Mutating a nanobody against a putative pterin-4-alpha-carbinolamine dehydratase

The target is a putative pterin-4-alpha-carbinolamine dehydratase from Micromonosporaceae.

Target sequence: MGVVWKRGQRHDYLSEAFSQLPGWMRDGDGIKRTLQLDDAQHTVLTERITVAADALGVRPHIRRLDGRTQIKVCCGSESALTPSEVGLAARIEAIYSQITR

Starting nanobody, numbered sequentially rather than by an antibody scheme: QVQLVESGGGSVQAGGSLRLSCAASGNTDNLFVMGWFRQGPGKEREGVASIFLWLGTTYYTDSVKGRFTISQDNAKNTIYLQMNSLKPEDTAMYFCAGLRILPGGRSPDGTDEYWGRGTQVTVSS

Predicted starting complex, target first:
């Protein structure tokens, strides 16, 4: 059967994928993103993020401040990204792109 | 509960080209990484190429850089491996593999791993 992705290789893969997510930064035991959205866009983004997060088993923290939307995704460790964090960030970028076209 | 089916293997002379396909079916919504591995005669299985499906980020082992290209068709849950300038040392069984994110932590890292049956690639000199 052979050896598939080792744990370390999947971690390296996640770090590389995360580096391709512009505007996302490590923040303690999670990752964060700040977006410029109007109120209607913020509402739509929040609703769609909730659906995506539920499918991935993750609970993002979303705040609205001074015309900005701040998103924090946690549940990783200080030393490692998780597939759910990177996966949700990728989904959020797709939603953001759709909303702002 | 993902099924991976490879196709496109065969025999070719050195310098030739082949294109492998791997179609994913079943519960593919959270399938986020797919890739190709190979195992040659008397050798250990090695990674060849992989792709993070949601971003298109690709990775290659050094021995195939510049000759092999991994790509995806998002609408079909299918990845491809274009293999150019094939060498006899590329002879191997090629396996498709995939990682799916599992909500609720069924595994320690929150993912499940799936494998195809493999497709044989034979490069004669």
């Amino acid at each position: 059967m052979g050896v598939v992705w080792k744990r370390g290789q999947r971690h390296d893969y996640l770090s590389e994928a995360f580096s391709q997510l512009p505007g996302w930064m490590r923040d303690g035991d999670g990752i964060k993103r700040t977006l410029q959205l109007d109120d209607a866009q913020h509402t739509v983004l929040t609703e769609r993020i909730t659906v995506a997060a539920d499918a991935l088993g993750v609970r993002p923290h979303i705040r609205r401040l001074d015309g900005r939307t701040q998103i924090k995704v946690c549940c990783g460790s200080e030393s490692a990204l998780t597939p759910s964090e990177v996966g949700l960030a990728a989904r959020i970028e797709a939603i953001y792109s759709q909303i702002t076209r | 509960q993902v099924q991976l089916v490879e196709s496109g293997g065969g025999s070719v002379q050195a310098g030739g080209s082949l294109r492998l396909s791997c179609a994913a079916s079943g519960n593919t919504d959270n399938l986020f990484v797919m890739g190709w591995f190979r195992q040659g005669p008397g050798k250990e299985r090695e990674g060849v190429a992989s792709i993070f499906l949601w971003l298109g980020t690709t990775y290659y082992t050094d021995s195939v850089k510049g000759r092999f290209t991994i790509s995806q068709d998002n609408a079909k849950n299918t990845i491809y491996l274009q293999m150019n300038s094939l060498k006899p040392e590329d002879t191997a069984m090629y396996f498709c593999a995939g990682l799916r994110i599992l909500p609720g932590g069924r595994s320690p890292d929150g993912t499940d791993e799936y494998w195809g049956r493999g497709t044989q690639v034979t490069v004669s000199s």

Every structure and binding outcome here is a computed prediction, with nothing measured.

The first variant combines L53G and L55Q in CDR2 with L99G in CDR3, and its predicted binding strength is lower than that of the starting nanobody, our working design. Binder Leu55 originally rests on target Ala17, Leu21 and Ala90, Leu99 lies against target Trp5 and Arg10, and Leu53 has no lasting contact. The variant cannot be placed reliably on the target. Losing hydrophobic packing may hurt, but no single mutation can be blamed.

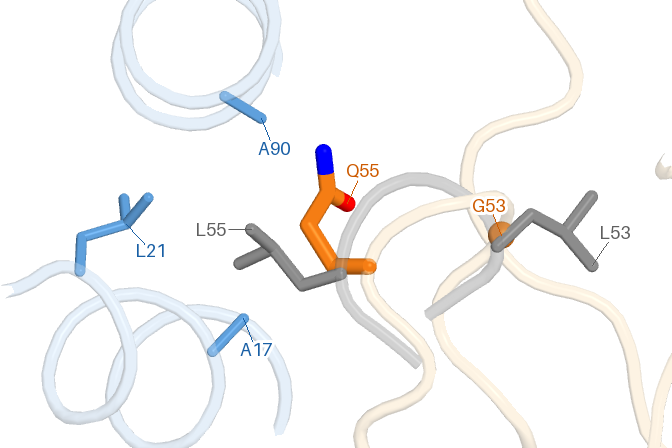
L55Q and L53G laid onto the earlier pose near target Ala17, Leu21 and Ala90, with old side chains gray, new ones orange and target residues blue. Throughout, dashed lines are the polar contacts of just the one model drawn; a bond that most other predictions lack is treated as absent in the text.

Following P103Y in CDR3, the target is expected to be bound less well than by the working design. The proline touches target Leu56 and Gly57, where a helix gives way to a loop. Tyrosine is larger and frees the backbone, but its position here is too uncertain to explain the loss.

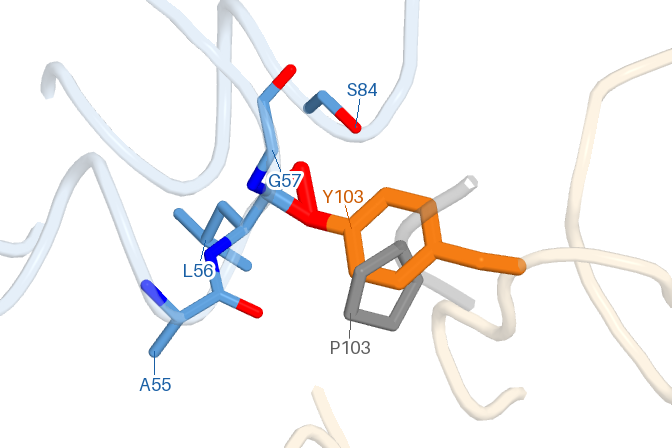
P103Y beside target Ala55, Leu56, Gly57 and Ser84.

The L99S and D109E variant is predicted to bind less avidly than the working design. In CDR3, serine gives up the leucine surface that meets target Trp5 and Arg10, while glutamate lengthens the side chain that forms a salt bridge with Arg10. No dependable complex emerges, and either mutation could be responsible.

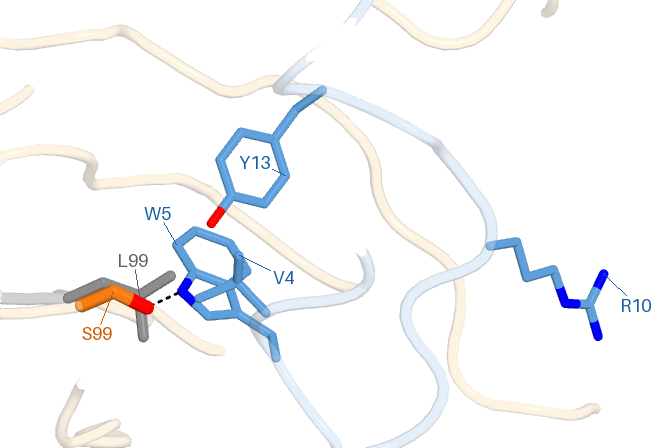
L99S with target Val4, Trp5, Arg10 and Tyr13.

Here is how N30S with F52V fares: it has weaker predicted binding. Asn30 in CDR1 hydrogen-bonds to the backbone of target Ala55, and Phe52 in CDR2 covers target Tyr13, Ala17 and Val86. Both replacements are shorter and may fall short of these partners, though the binding mode is unresolved.

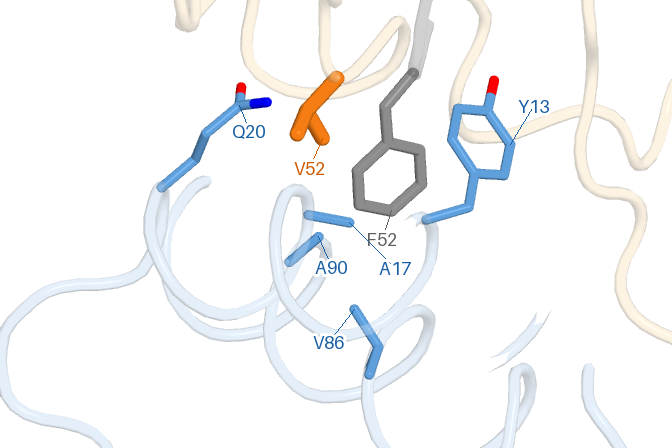
F52V with target Tyr13, Ala17, Gln20, Val86 and Ala90.

Carrying N30D alone, the binder is predicted to bind worse than the working design, again without a trustworthy pose. Aspartate has the shape of asparagine but lacks its hydrogen-bond donor, which may matter beside the backbone of target Ala55. The starting sequence remains the working design.

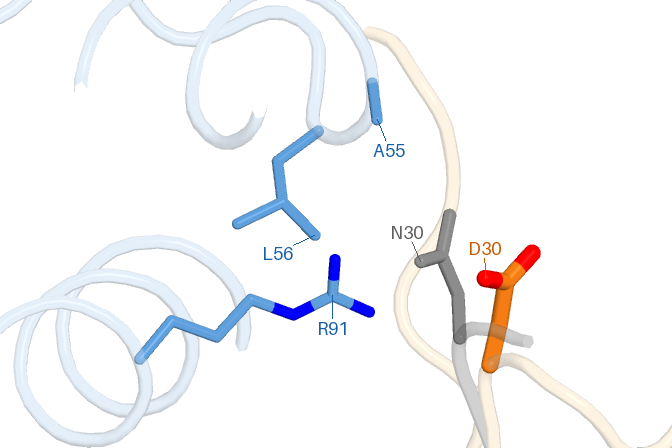
N30D near target Ala55, Leu56 and Arg91.

Computed binding strength for T111V in CDR3 is higher than for the working design. Threonine hydrogen-bonds to target Arg10 and touches Pro83. Valine swaps the hydroxyl for a methyl group and keeps only the Pro83 contact. The binder shifts, and its Gly104 gains a backbone-to-backbone hydrogen bond with target Leu56. Meanwhile, binder Asp109 loses its salt bridge with Arg10, Phe32 leaves Pro83 and Glu113 leaves Val4. A nonpolar neighbor for Pro83 and the new seating apparently outweigh these losses. T111V is carried forward.

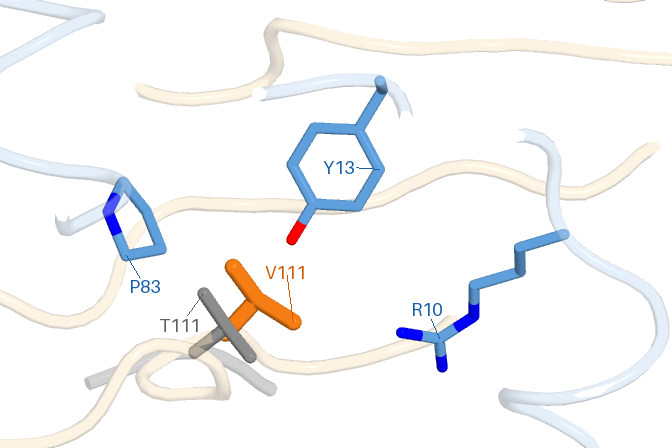
T111V with target Arg10, Tyr13 and Pro83.

Following F32L, T57S and P103Y together, the target is expected to be bound better than by the working design. In CDR1, Leu32 meets target Pro83, whereas the phenylalanine had moved to Tyr13. In CDR2, Ser57 hydrogen-bonds to target Gln20, which threonine simply leaned on. Tyr103 spreads across target Ala55, Leu56 and Gly57, where proline was reaching only Leu56. P103Y fared poorly in the starting sequence, so its effect may depend on the other mutations. All three are kept, with no way to divide the credit.

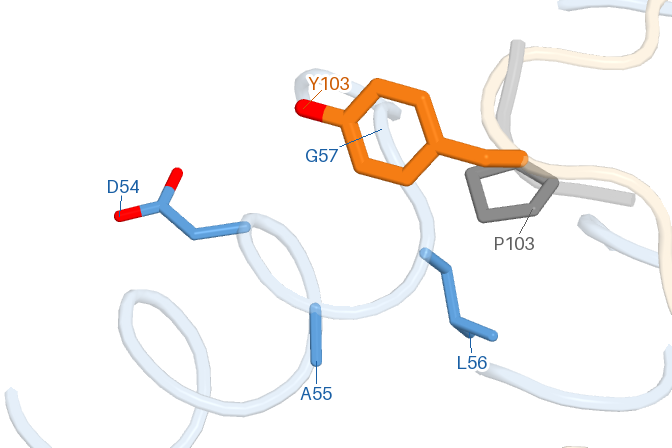
P103Y with target Asp54, Ala55, Leu56 and Gly57.

The L55V and G104A variant is predicted to bind far less avidly than the working design, and it has no reliable pose. Valine may be too short for the patch of target Ala17, Leu21 and Ala90. Alanine may restrict the backbone that Gly104 uses to bond with target Leu56.

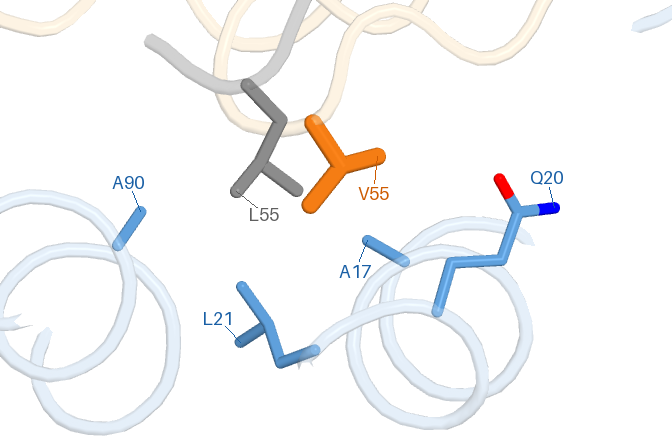
L55V near target Ala17, Gln20, Leu21 and Ala90.

For W54E in CDR2, binding is predicted to be much weaker. Tryptophan spans target Leu56, Gly87, Ala90 and Arg91, all helical residues. Glutamate retains only the last two and forms a salt bridge with Arg91. Binder Asp109 also pairs with target Arg10 again, but framework Phe37 loses target Val4 and CDR3 Pro108 loses Ala80. In this background, the charge pairs seem not to repay the lost packing.

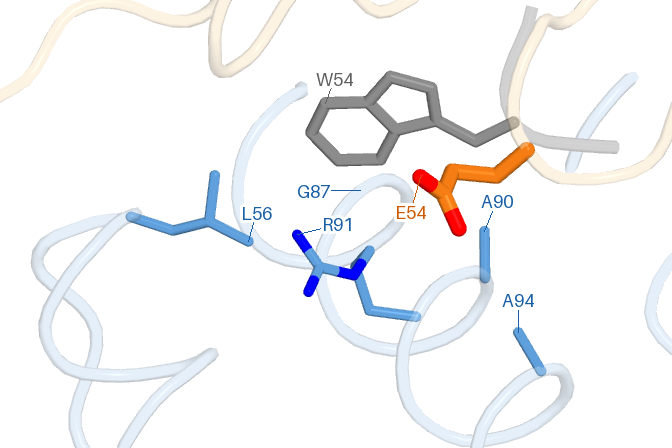
W54E with target Leu56, Gly87, Ala90, Arg91 and Ala94.

Carrying W54F and Y103A, the binder is modelled to bind far worse than the working design. Phe54 reaches target Ala90 and Arg91 but not Leu56 or Gly87. Ala103 only grazes target Ala55 and Leu56, and binder Phe37 loses Val4. Both mutations uncover Leu56, a plausible shared cause.

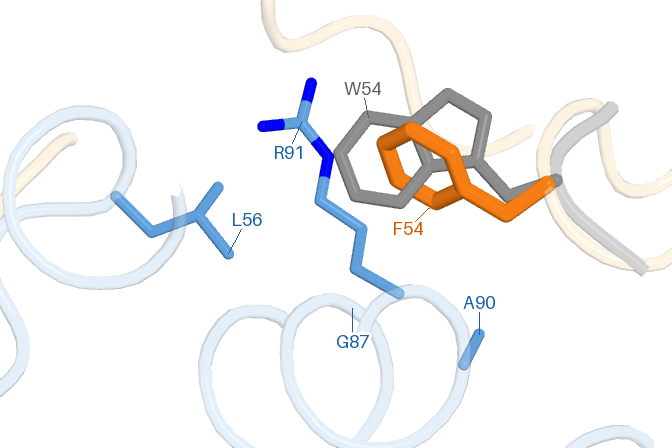
W54F with target Leu56, Gly87, Ala90 and Arg91.

Predicted binding strength for S50E with R106Y is far lower than for the working design. Ser50 in CDR2 sits against target Trp5, while Arg106 in CDR3 brushes target Cys74, Cys75 and Thr82. A larger, charged residue may fit badly beside the tryptophan, but without a credible pose the tyrosine cannot be ruled out.

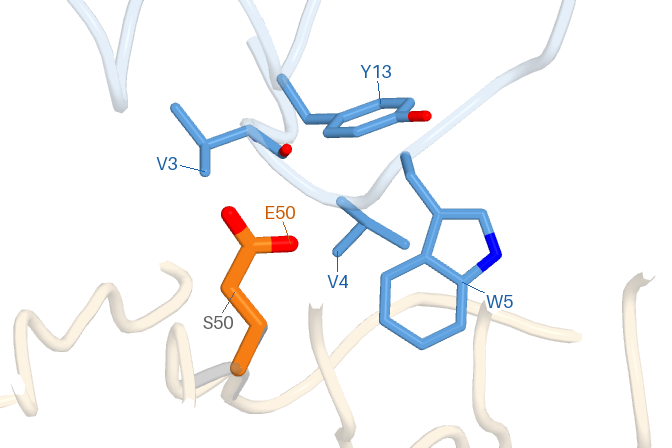
S50E laid onto the earlier pose near target Val3, Val4, Trp5 and Tyr13.

Following L53T, the target is expected to be bound much less well, and the binder's placement becomes uncertain. Leu53 has no persistent target contact, so the contacts do not explain this. It may help shape CDR2 for its neighbors.

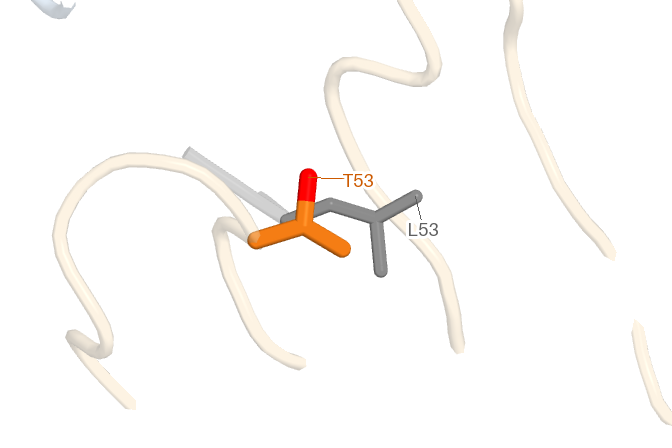
L53T, with no target residue close enough to be drawn.

The Y59E, L102Y and P108V variant is expected to bind far less avidly than the working design. Tyr59 in CDR2 rests on target Val3. In CDR3, Leu102 skims target Leu56 and Ser84, and Pro108 lies on Ala80. Added charge, added bulk or a loosened loop could each contribute, and no firm pose is available to distinguish them.

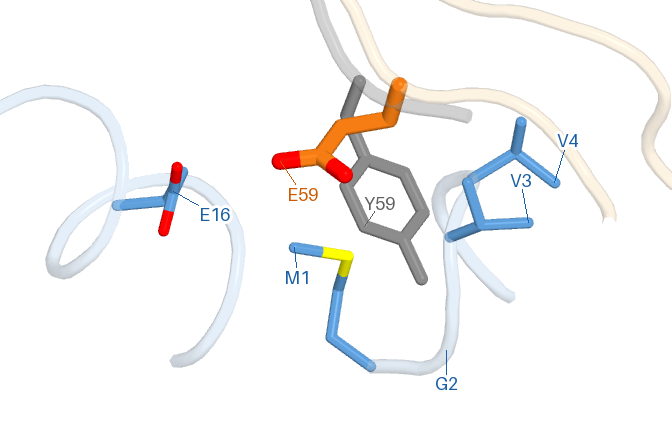
Y59E near target Met1, Gly2, Val3, Val4 and Glu16.

With L102A alone, the modelled binding is weaker. The leucine's faint contacts with target Leu56 and Ser84 vanish, and so do the bond from binder Gly104 to Leu56 and the contact of Pro108 with Ala80. This suggests that side chain 102 supports the shape of CDR3.

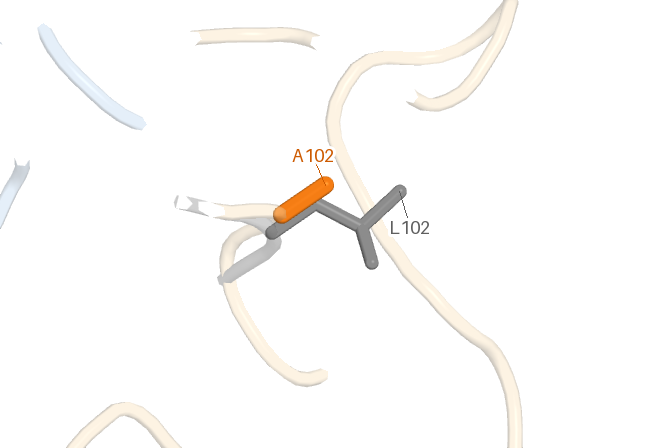
L102A, with no target residue near enough to be shown.

Carrying L99I, the binder is predicted to bind far worse than the working design, with no settled pose. Leu99 at this stage fits against target Trp5 and Tyr13. Isoleucine is just as nonpolar but branches closer to the backbone, so shape probably matters between these rings.

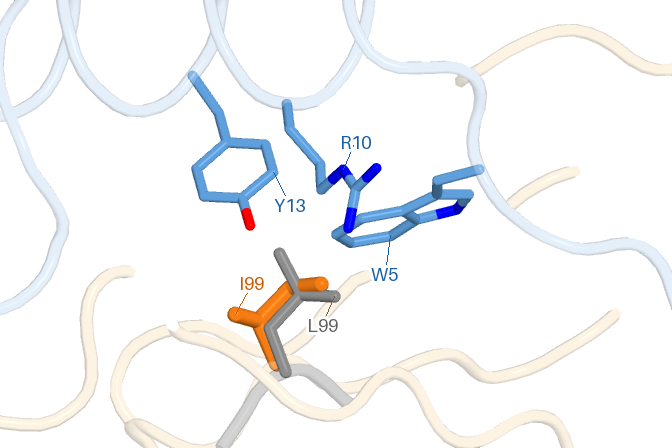
L99I with target Trp5, Arg10 and Tyr13.

Computed binding strength for F52M is far lower than for the working design, and this complex is also poorly defined. Phe52 lies on target Tyr13 and Ala17. A flexible methionine may be unable to replace a flat ring on this helix face.

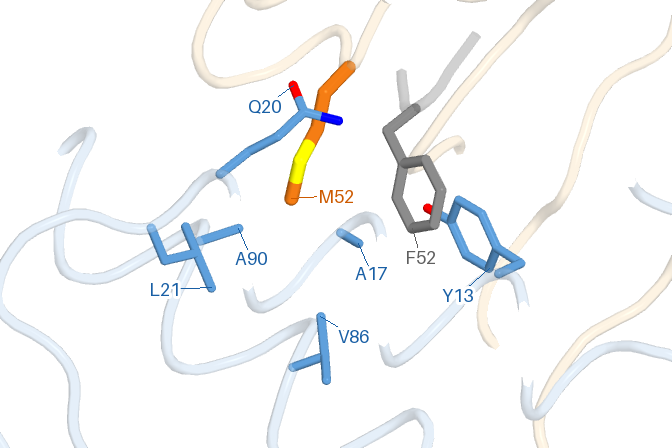
F52M with target Tyr13, Ala17, Gln20, Leu21, Val86 and Ala90.

Following W54E and L102I, the target is expected to be bound better than by the working design. Glu54 again touches target Ala90 and Arg91 while giving up Leu56 and Gly87. Ile102, like leucine, only skims target Leu56 and Ser84. Target Arg91 gains hydrogen bonds from CDR1, through the Asp29 backbone and Asn30, while binder Ser57 loses its bond to Gln20. Since W54E alone fared much worse, L102I makes the difference in the Glu54 background, although it is never tried by itself. Its own contacts do not show why, so it may act through loop shape. Both mutations are kept.

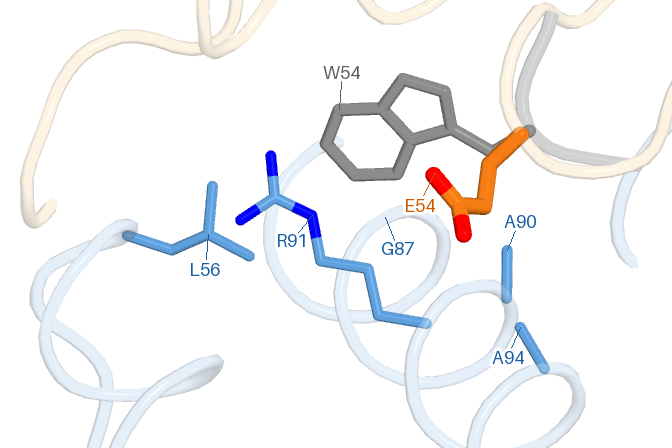
W54E with target Leu56, Gly87, Ala90, Arg91 and Ala94.

This last variant is the best overall. It carries F32L, W54E, T57S, L102I, P103Y and T111V, has a confidently modelled interface, and is predicted to bind far better than the starting nanobody.

Final sequence: QVQLVESGGGSVQAGGSLRLSCAASGNTDNLLVMGWFRQGPGKEREGVASIFLELGSTYYTDSVKGRFTISQDNAKNTIYLQMNSLKPEDTAMYFCAGLRIIYGGRSPDGVDEYWGRGTQVTVSS

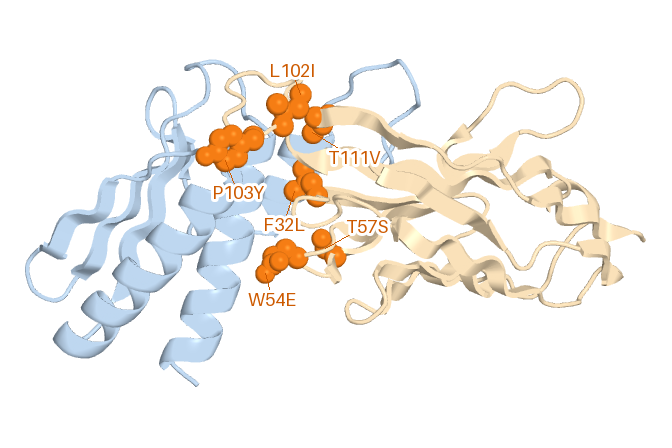
The whole final complex, with the target pale blue, the binder pale orange and side chains that differ from the start as orange spheres.

Against this target, the predictions favor well-fitted nonpolar contacts. Target Trp5 and Tyr13 call for leucine at binder position 99 and an aromatic ring at 52, with Val33, Phe37 and Ala97 also meeting Trp5. Binder Leu55 covers target Leu21 and Ala90, while Leu32, Ile101 and Val111 surround target Pro83. Around target Ala55 to Gly57, the favored arrangement is a hydrogen-bond donor at binder position 30, a tyrosine at 103 and a backbone bond from Gly104. Target Arg91 takes polar partners from CDR1, with glutamate at 54 favored only alongside Ile102. A salt bridge to target Arg10 appears dispensable.

The predictions argue against even conservative-looking swaps such as N30D, F52M and L99I, and against shrinking binder residues 53 and 102, which hardly touch the target. They also caution against dismissing a mutation on one background, since P103Y and W54E each lose alone yet belong to the best predicted design.